The target is the bacterial ribosomal silencing factor RsfS.

Target sequence: MTLTKDIANLAIDKKAEKVVSIDLKGLTSITDHFLICSADTDVQIKAIADNIRKNTLTKPAKIEGYEKMNWIILDYIDVVVHIFKTIERDYYNLEKLWGDGKIITYSENDN

Starting minibinder sequence: QWNREQREIGRRVLILLTQMKKGDDKNIKKIKKLIKKINKIKSVKKLEKLKEIVEEKKKKWLEEGGEEPVDFDDIDFEELIN

Here is the predicted structure of the unmutated complex.
Amino acid sequence: MTLTKDIANLAIDKKAEKVVSIDLKGLTSITDHFLICSADTDVQIKAIADNIRKNTLTKPAKIEGYEKMNWIILDYIDVVVHIFKTIERDYYNLEKLWGDGKIITYSENDN
Amino acid sequence: QWNREQREIGRRVLILLTQMKKGDDKNIKKIKKLIKKINKIKSVKKLEKLKEIVEEKKKKWLEEGGEEPVDFDDIDFEELIN
């Protein structure tokens, strides 16, 4: 089980919406994968972020956005987690920016 | 090929750039061009200099209400790459 899939499952555990990963290898050197998900409320955003950072074997090297909860970033170096309010996800549209990468959608019981 | 330190700084730069722009087709094209230039920078010190420039641009952008497009055309990438 990869770190990216572990994170996706932890996000799904807290009912994150549209949990996707993008393989960035070959597109950029900044990281290997993005993991992107969203939720509608501050409470859900915090619950997703906390479940991920507390239950991954490694700890994120950097955390951003915890105060406003519009866009939380958990930086695991080779994987960068983006937890958005739904409105902000549509506004910034990282999926379109990085749409040349391989995209995987995760769902409950998805293998 | 960036090492761990270069990747950390470059990742921060790219996150900052995406935070300052709506993800429409026009801005995405501009950001993609910037990413290609940024990936050519090898010096940790020059990546840190770029990070400081982009951090200052975000600070000014927020002071102005975060509505005006931020211009990155004044960044001298030729100096940063070489």

All structures and changes in binding described here are computed predictions, and none has been measured.

The first round introduces R7F, K32F and I35S, and the design is predicted to bind far worse than the start. Originally, binder Arg7 forms salt bridges with target Asp32 and Asp78, binder Lys32 pairs with target Asp100, and binder Ile35 rests against target Trp98. The mutant cannot be placed reliably, so its contacts are unknown, although removing these charges and a hydrophobic side chain plausibly undermines docking.

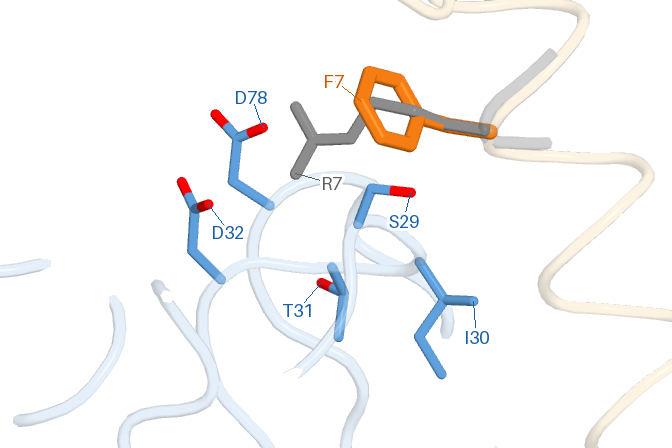
R7F near target Ser29, Asp32 and Asp78, with the old side chain gray, the new one orange and target residues blue. Each close-up shows one of several predicted models, with close polar atoms joined by dashes; the text follows the consensus of the predictions, so the two can differ.

With K22M and D25W, predicted affinity is lower. Binder Lys22, in the loop between the first two helices, lies against target Tyr91, which methionine only grazes. On helix 2, tryptophan replaces the salt bridge from binder Asp25 to target Lys96 with packing, probably a poor substitute for a complementary charge.

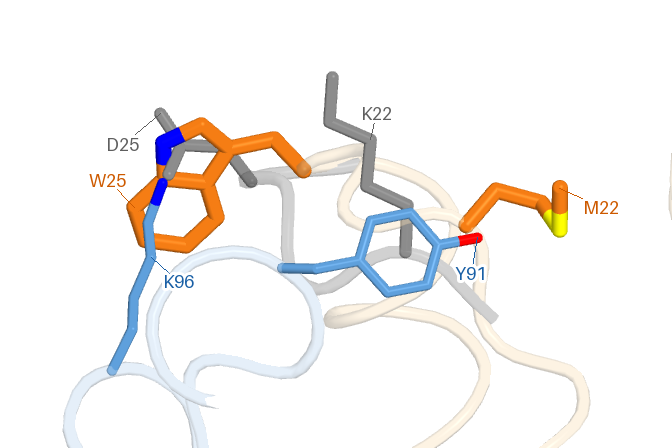
D25W and K22M beside target Tyr91 and Lys96.

The combination of R4L, D25Y and I28Y also ranks worse than the start. Binder position 4 remains marginal, while Tyr25 gives up the salt bridge to target Lys96 and binder Tyr28 loses the contact isoleucine makes with target Leu97. The backbone of binder Gly23 also loses its hydrogen bonds to target Tyr91 and Asn93, suggesting that the larger rings displace the neighbouring loop.

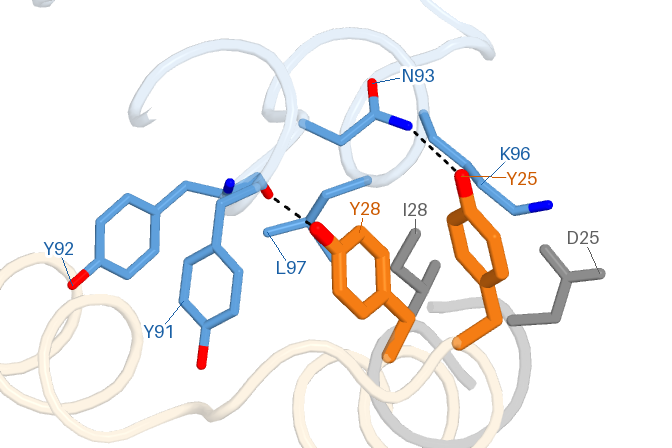
I28Y and D25Y with target Tyr91, Asn93, Lys96 and Leu97.

The modelled interface deteriorates with W2I, L14Y and I35L. On binder helix 1, Tyr14 reaches beyond target Ile30 to Phe34 and Trp98, and binder Leu35 still meets target Trp98. Binder Ile2, however, loses the tryptophan's contacts with target Ser29 and Ile30. Either that loss or a poorly accommodated tyrosine could outweigh the added packing.

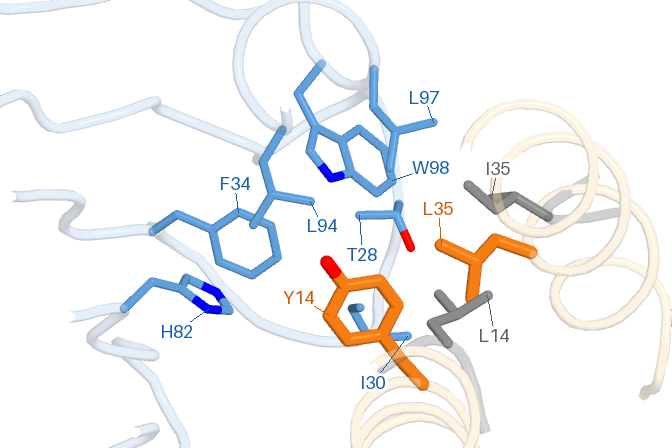
L14Y and I35L near target Ile30, Phe34 and Trp98.

Next come T18L and Q19L, on helix 1, which leave the design less likely to bind, by the model. The leucines keep the existing partners, target Leu94 and Trp71 respectively, and the backbone of binder Leu19 gains a hydrogen bond to target Tyr92. These contacts do not explain the decline.

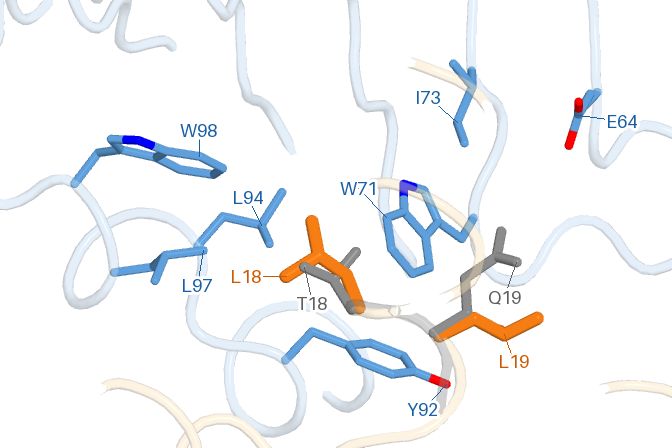
T18L and Q19L with target Trp71, Tyr92 and Leu94.

A round combining T18E, Q19M, I35T and N39E ranks worse, so the start remains the current lead. Binder Glu18 hydrogen-bonds to target Trp98 but places a charge against Leu94 and Leu97 of the target, where shedding water is probably costly. Binder Met19 stays against target Trp71, and binder Glu39 gains hydrogen bonds to target Thr28 and Ser29. Hydrophobic contact thins, though, as binder Thr35 only skims target Trp98 and binder Ile15 parts from target Ile73.

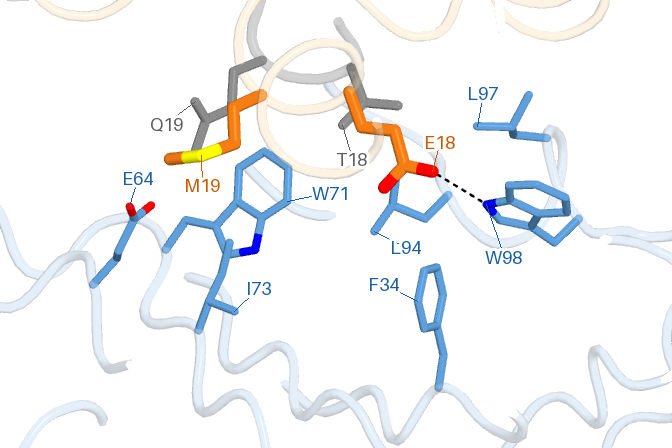
T18E and Q19M among target Trp71, Leu94, Leu97 and Trp98.

With G10A and I31L, predicted affinity is higher, and this design becomes the current lead. Binder Ala10, like glycine, merely brushes target Ile30. Binder Leu31 keeps the contact with target Leu97, which binder Ile35 now also reaches. Alanine and leucine both favor helices more than the residues they replace, so steadier helices or a subtly better fit may be responsible, although neither mutation is tested alone.

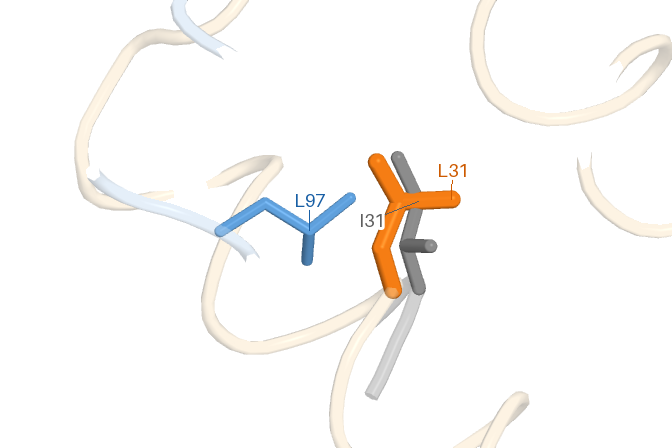
I31L against target Leu97.

Adding K21S, K58Y and E67K gives a design predicted to bind far worse. Binder residue 21 stays at the fringe of target Tyr91 and Tyr92, and binder positions 58 and 67 have no consistent target partner before or after. The contacts leave this large drop unexplained.

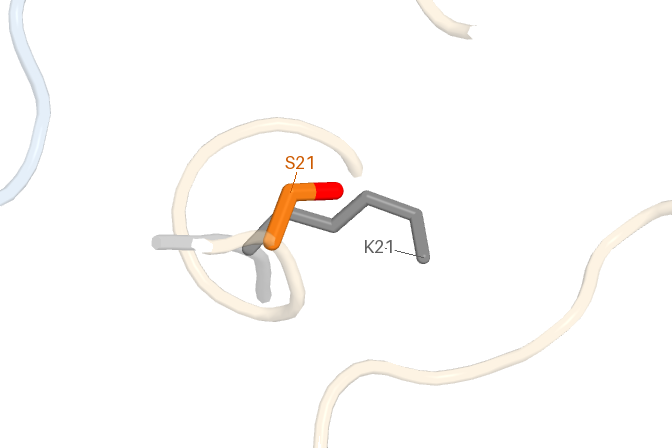
K21S on the binder, with no target residue close enough to be drawn.

The set R7S, D25G, K32G and N39D ranks far below the current lead. Binder Ser7 preserves the hydrogen bond to the backbone of target Ser29 but cannot supply salt bridges to target Asp32 and Asp78. The glycines remove the pairing with target Lys96 and most of the contact with target Leu97, and may also loosen helix 2. Binder Asp39 hydrogen-bonds to target Thr28 and Ser29, but binder Gly23 loses its backbone bonds to the target.

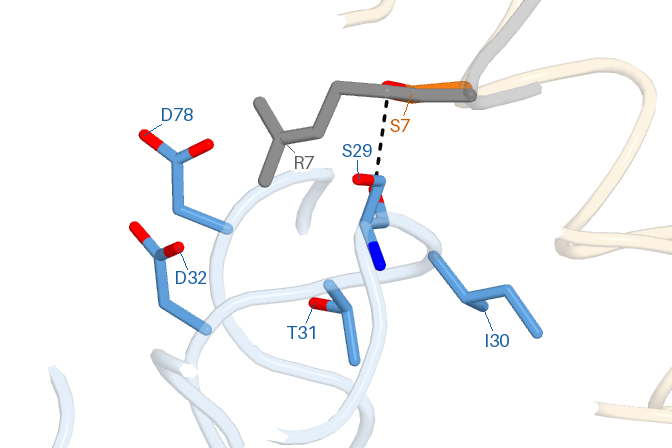
R7S near target Ser29, Asp32 and Asp78.

Predicted affinity is lower after R4K, V13I, L31I and N39D. Binder positions 4 and 13 have little or no target contact. With isoleucine restored at 31, binder Ile35 loses target Leu97, consistent with Leu31 helping to seat helix 2. Binder Asp39 still bonds to target Thr28 but loses the asparagine's hydrogen bond to the backbone of target Leu27, another possible cost.

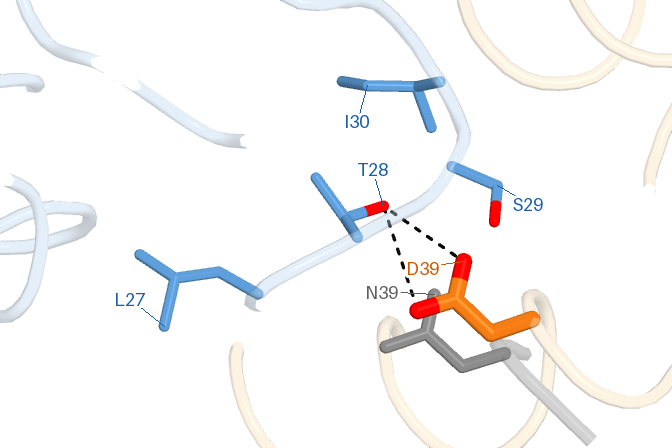
N39D beside target Leu27, Thr28 and Ser29.

Together, R12N, G23S, I28W and N39F make binding far less likely, by the model. Binder Asn12 trades a salt bridge with target Glu64 for a hydrogen bond to target Lys62. Binder Ser23 still bonds to target Tyr91 but lacks the glycine's backbone bonds, and binder Phe39 forfeits the hydrogen bonds to target Leu27 and Thr28. Although both new aromatic rings pack broadly, that apparently cannot make up for the lost polar interactions.

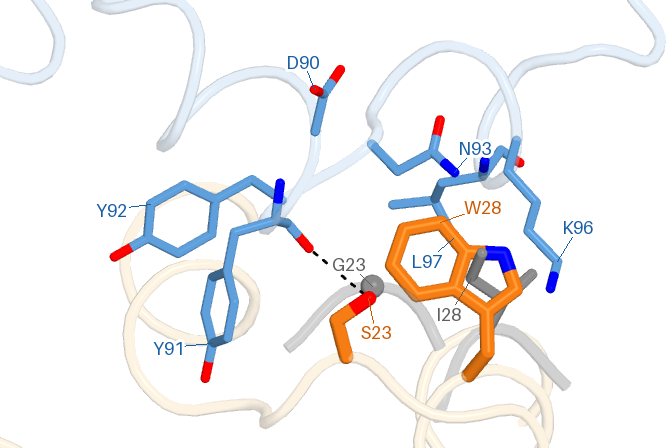
I28W and G23S with target Tyr91, Tyr92, Asn93, Lys96 and Leu97.

The pair N3T and Q19R ranks worse. Binder residue 3 has no stable target contact in either form. Binder Arg19 remains against target Trp71, adding a hydrogen bond to its backbone and a salt bridge to target Glu64. These apparently favorable contacts do not account for the outcome.

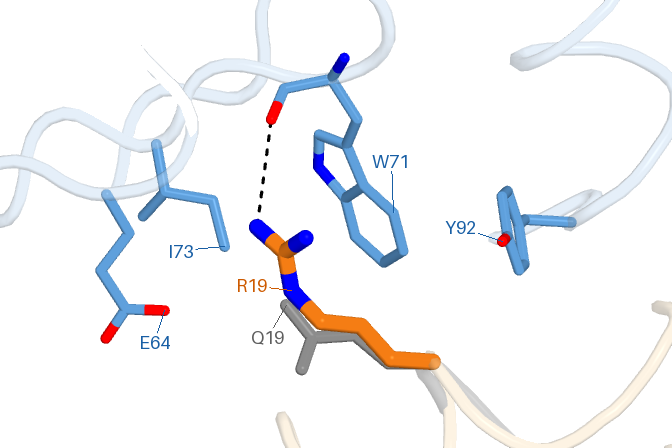
Q19R near target Glu64 and Trp71.

The modelled interface improves with T18L, K21S and K32R, and all are carried forward. Binder Leu18 touches target Phe34 as well as Leu94, a nonpolar setting that should suit leucine. Binder Arg32 keeps its contact with target Leu97 and adds hydrogen bonds to the backbone of target Lys96 and Leu97, while binder Ser21 stays peripheral. Since T18L and K21S each appear in an earlier unsuccessful round, the gain may come from Arg32 or depend on the combination.

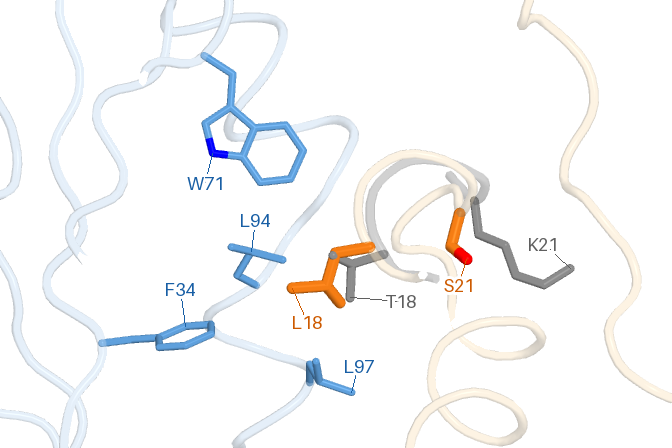
T18L and K21S, shown with target Phe34, Trp71, Leu94 and Leu97.

The design with W2M, Q19R, L62K and F77W is predicted to bind better and becomes the current lead. Binder Arg19 turns the glutamine's hydrogen bond with target Glu64 into a salt bridge, bonds to the backbone of target Trp71 and extends to target Ile73. Binder Met2 retains target Ser29 but not Ile30, and binder positions 62 and 77 make no lasting target contact. Arg19 is a plausible contributor, but its earlier result alongside N3T suggests that the surrounding sequence matters.

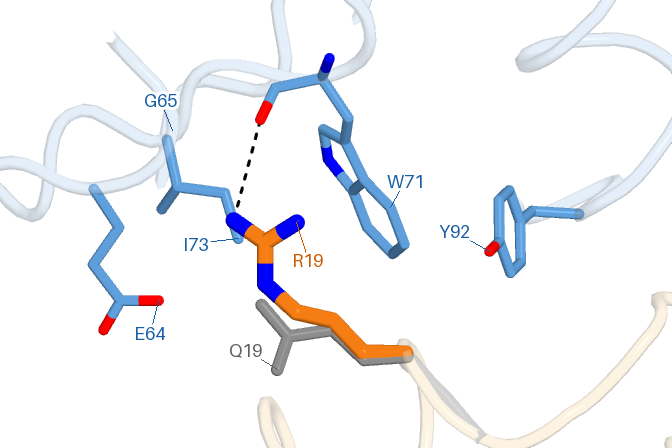
Q19R with target Glu64, Trp71 and Ile73.

After M2Q and G23I, predicted affinity is far lower. Binder Gln2 lets go of target Ser29. Binder Ile23 presses against target Asn93, Leu94, Lys96 and Leu97, and its backbone bond shifts from target Tyr91 to Tyr92. Binder Leu14 and Leu31 lose target Phe34 and Leu97 respectively, suggesting that a side chain in this loop disturbs the seating of both helices.

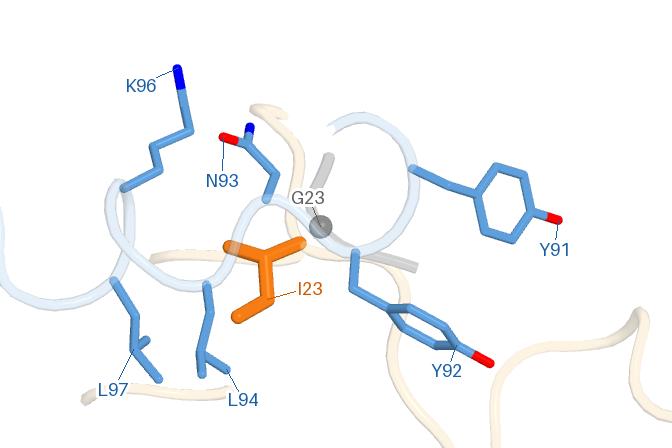
G23I among target Tyr91, Tyr92, Asn93, Leu94, Lys96 and Leu97.

The round with R11V, L14I, I15T and I35Y ranks worse. Binder Arg11 lies along target Ile30, Ile77 and Val80 and forms a salt bridge with target Asp75, whereas valine reaches only Ile30. Binder Ile14 loses target Phe34, while binder Thr15 and Tyr35 keep their predecessors' partners. Losing the arginine's length and charge is a likely cause, though it is not isolated.

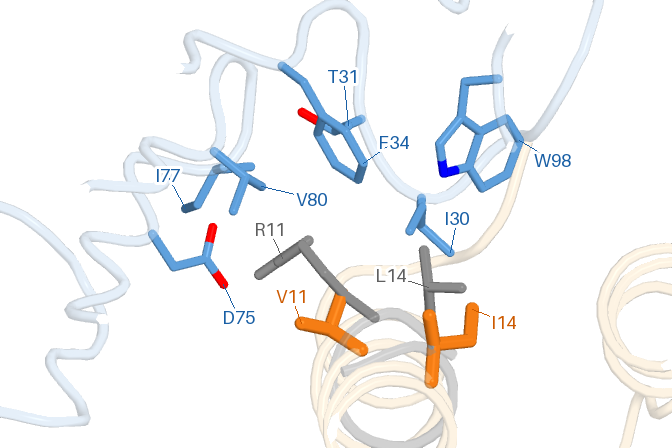
R11V and L14I near target Ile30, Phe34, Asp75, Ile77 and Val80.

The modelled interface deteriorates sharply with R7L, R12W, L14Y and R19V. Binder Leu7 loses the salt bridges to target Asp32 and Asp78, binder Trp12 those to target Glu64 and Asp75, and binder Val19 the one to target Glu64. Binder Tyr14 gains a hydrogen bond to target Trp98, which seems small compensation for stripping positive charge from a helix facing acidic residues.

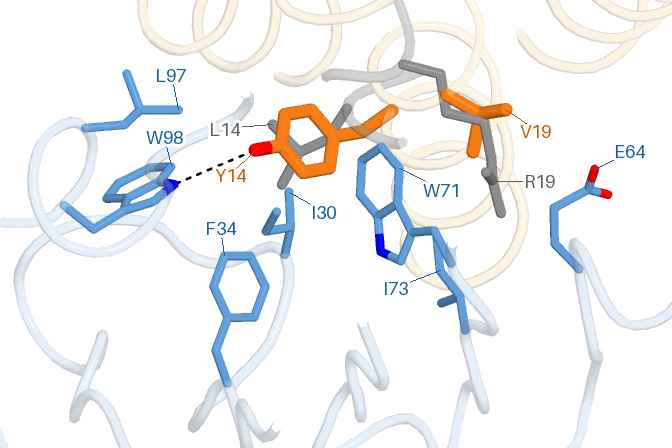
R19V and L14Y with target Ile30, Glu64, Trp71 and Trp98.

With L14S and N39E, the design is more likely to bind, by the model, and both mutations are kept. Binder Ser14 gives up target Phe34 and scarcely reaches Ile30. Binder Glu39 preserves the hydrogen bonds to target Thr28 and the Ser29 backbone, and now also packs against that serine. Elsewhere, binder Arg11 regains a bond to the backbone of target Ile30, and binder Arg32 gains target Trp98 and a salt bridge to Asp100, although bonds to target Asn93 and Lys96 disappear. The smaller residue at 14 may let the helices settle differently, but its effect cannot be separated from that of Glu39.

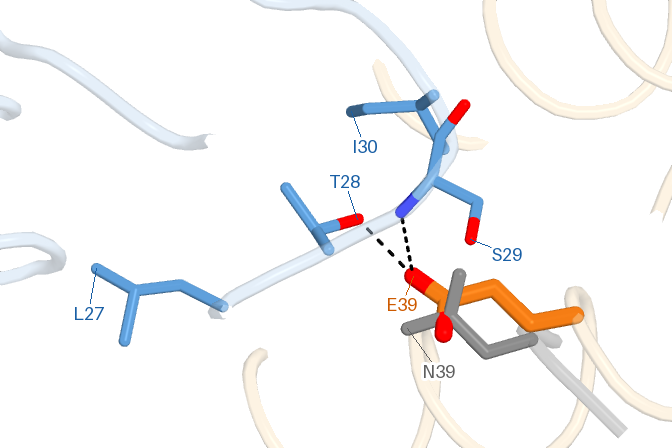
N39E beside target Thr28 and Ser29.

This design is the best overall and ranks far better than the start, with a confidently predicted interface. It carries W2M, G10A, L14S, T18L, Q19R, K21S, I31L, K32R, N39E, L62K and F77W.

Final sequence: QMNREQREIARRVSILLLRMSKGDDKNIKKLRKLIKKIEKIKSVKKLEKLKEIVEEKKKKWKEEGGEEPVDFDDIDWEELIN

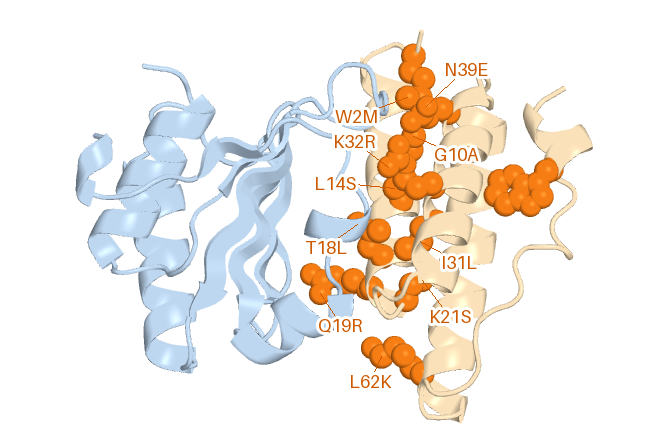
The final complex, with the target pale blue, the binder pale orange and side chains that differ from the start as orange spheres.

Against RsfS, the predictions favor a binder whose first helix offers long, positively charged side chains. Binder Arg7 pairs with target Asp32 and Asp78, while binder Arg11, Arg12 and, in a suitable background, Arg19 cover target Asp75 and Glu64. Among these charges, nonpolar binder Ile15 and Leu18 meet target Ile73, Phe34 and Leu94. The following loop is best served by glycine at 23, whose backbone bonds to that of target Tyr91.

On the second helix, the predictions favor aliphatic Ile28, Leu31 and Ile35 against target Leu97 and Trp98. Around them, binder Asp25 and Arg32 complement target Lys96 and Asp100, and a hydrogen-bonding residue at 39, glutamate when paired with Ser14, engages target Thr28 and Ser29.

The predictions disfavor removing the helix 1 arginines or Asp25, giving binder position 23 a side chain, and placing aromatic rings at binder positions 14, 25, 28 or 39, even where they add contact. Because every round changes several residues, these preferences are inferred from combinations, with the most consistent support for keeping binder Arg7, Gly23 and Asp25.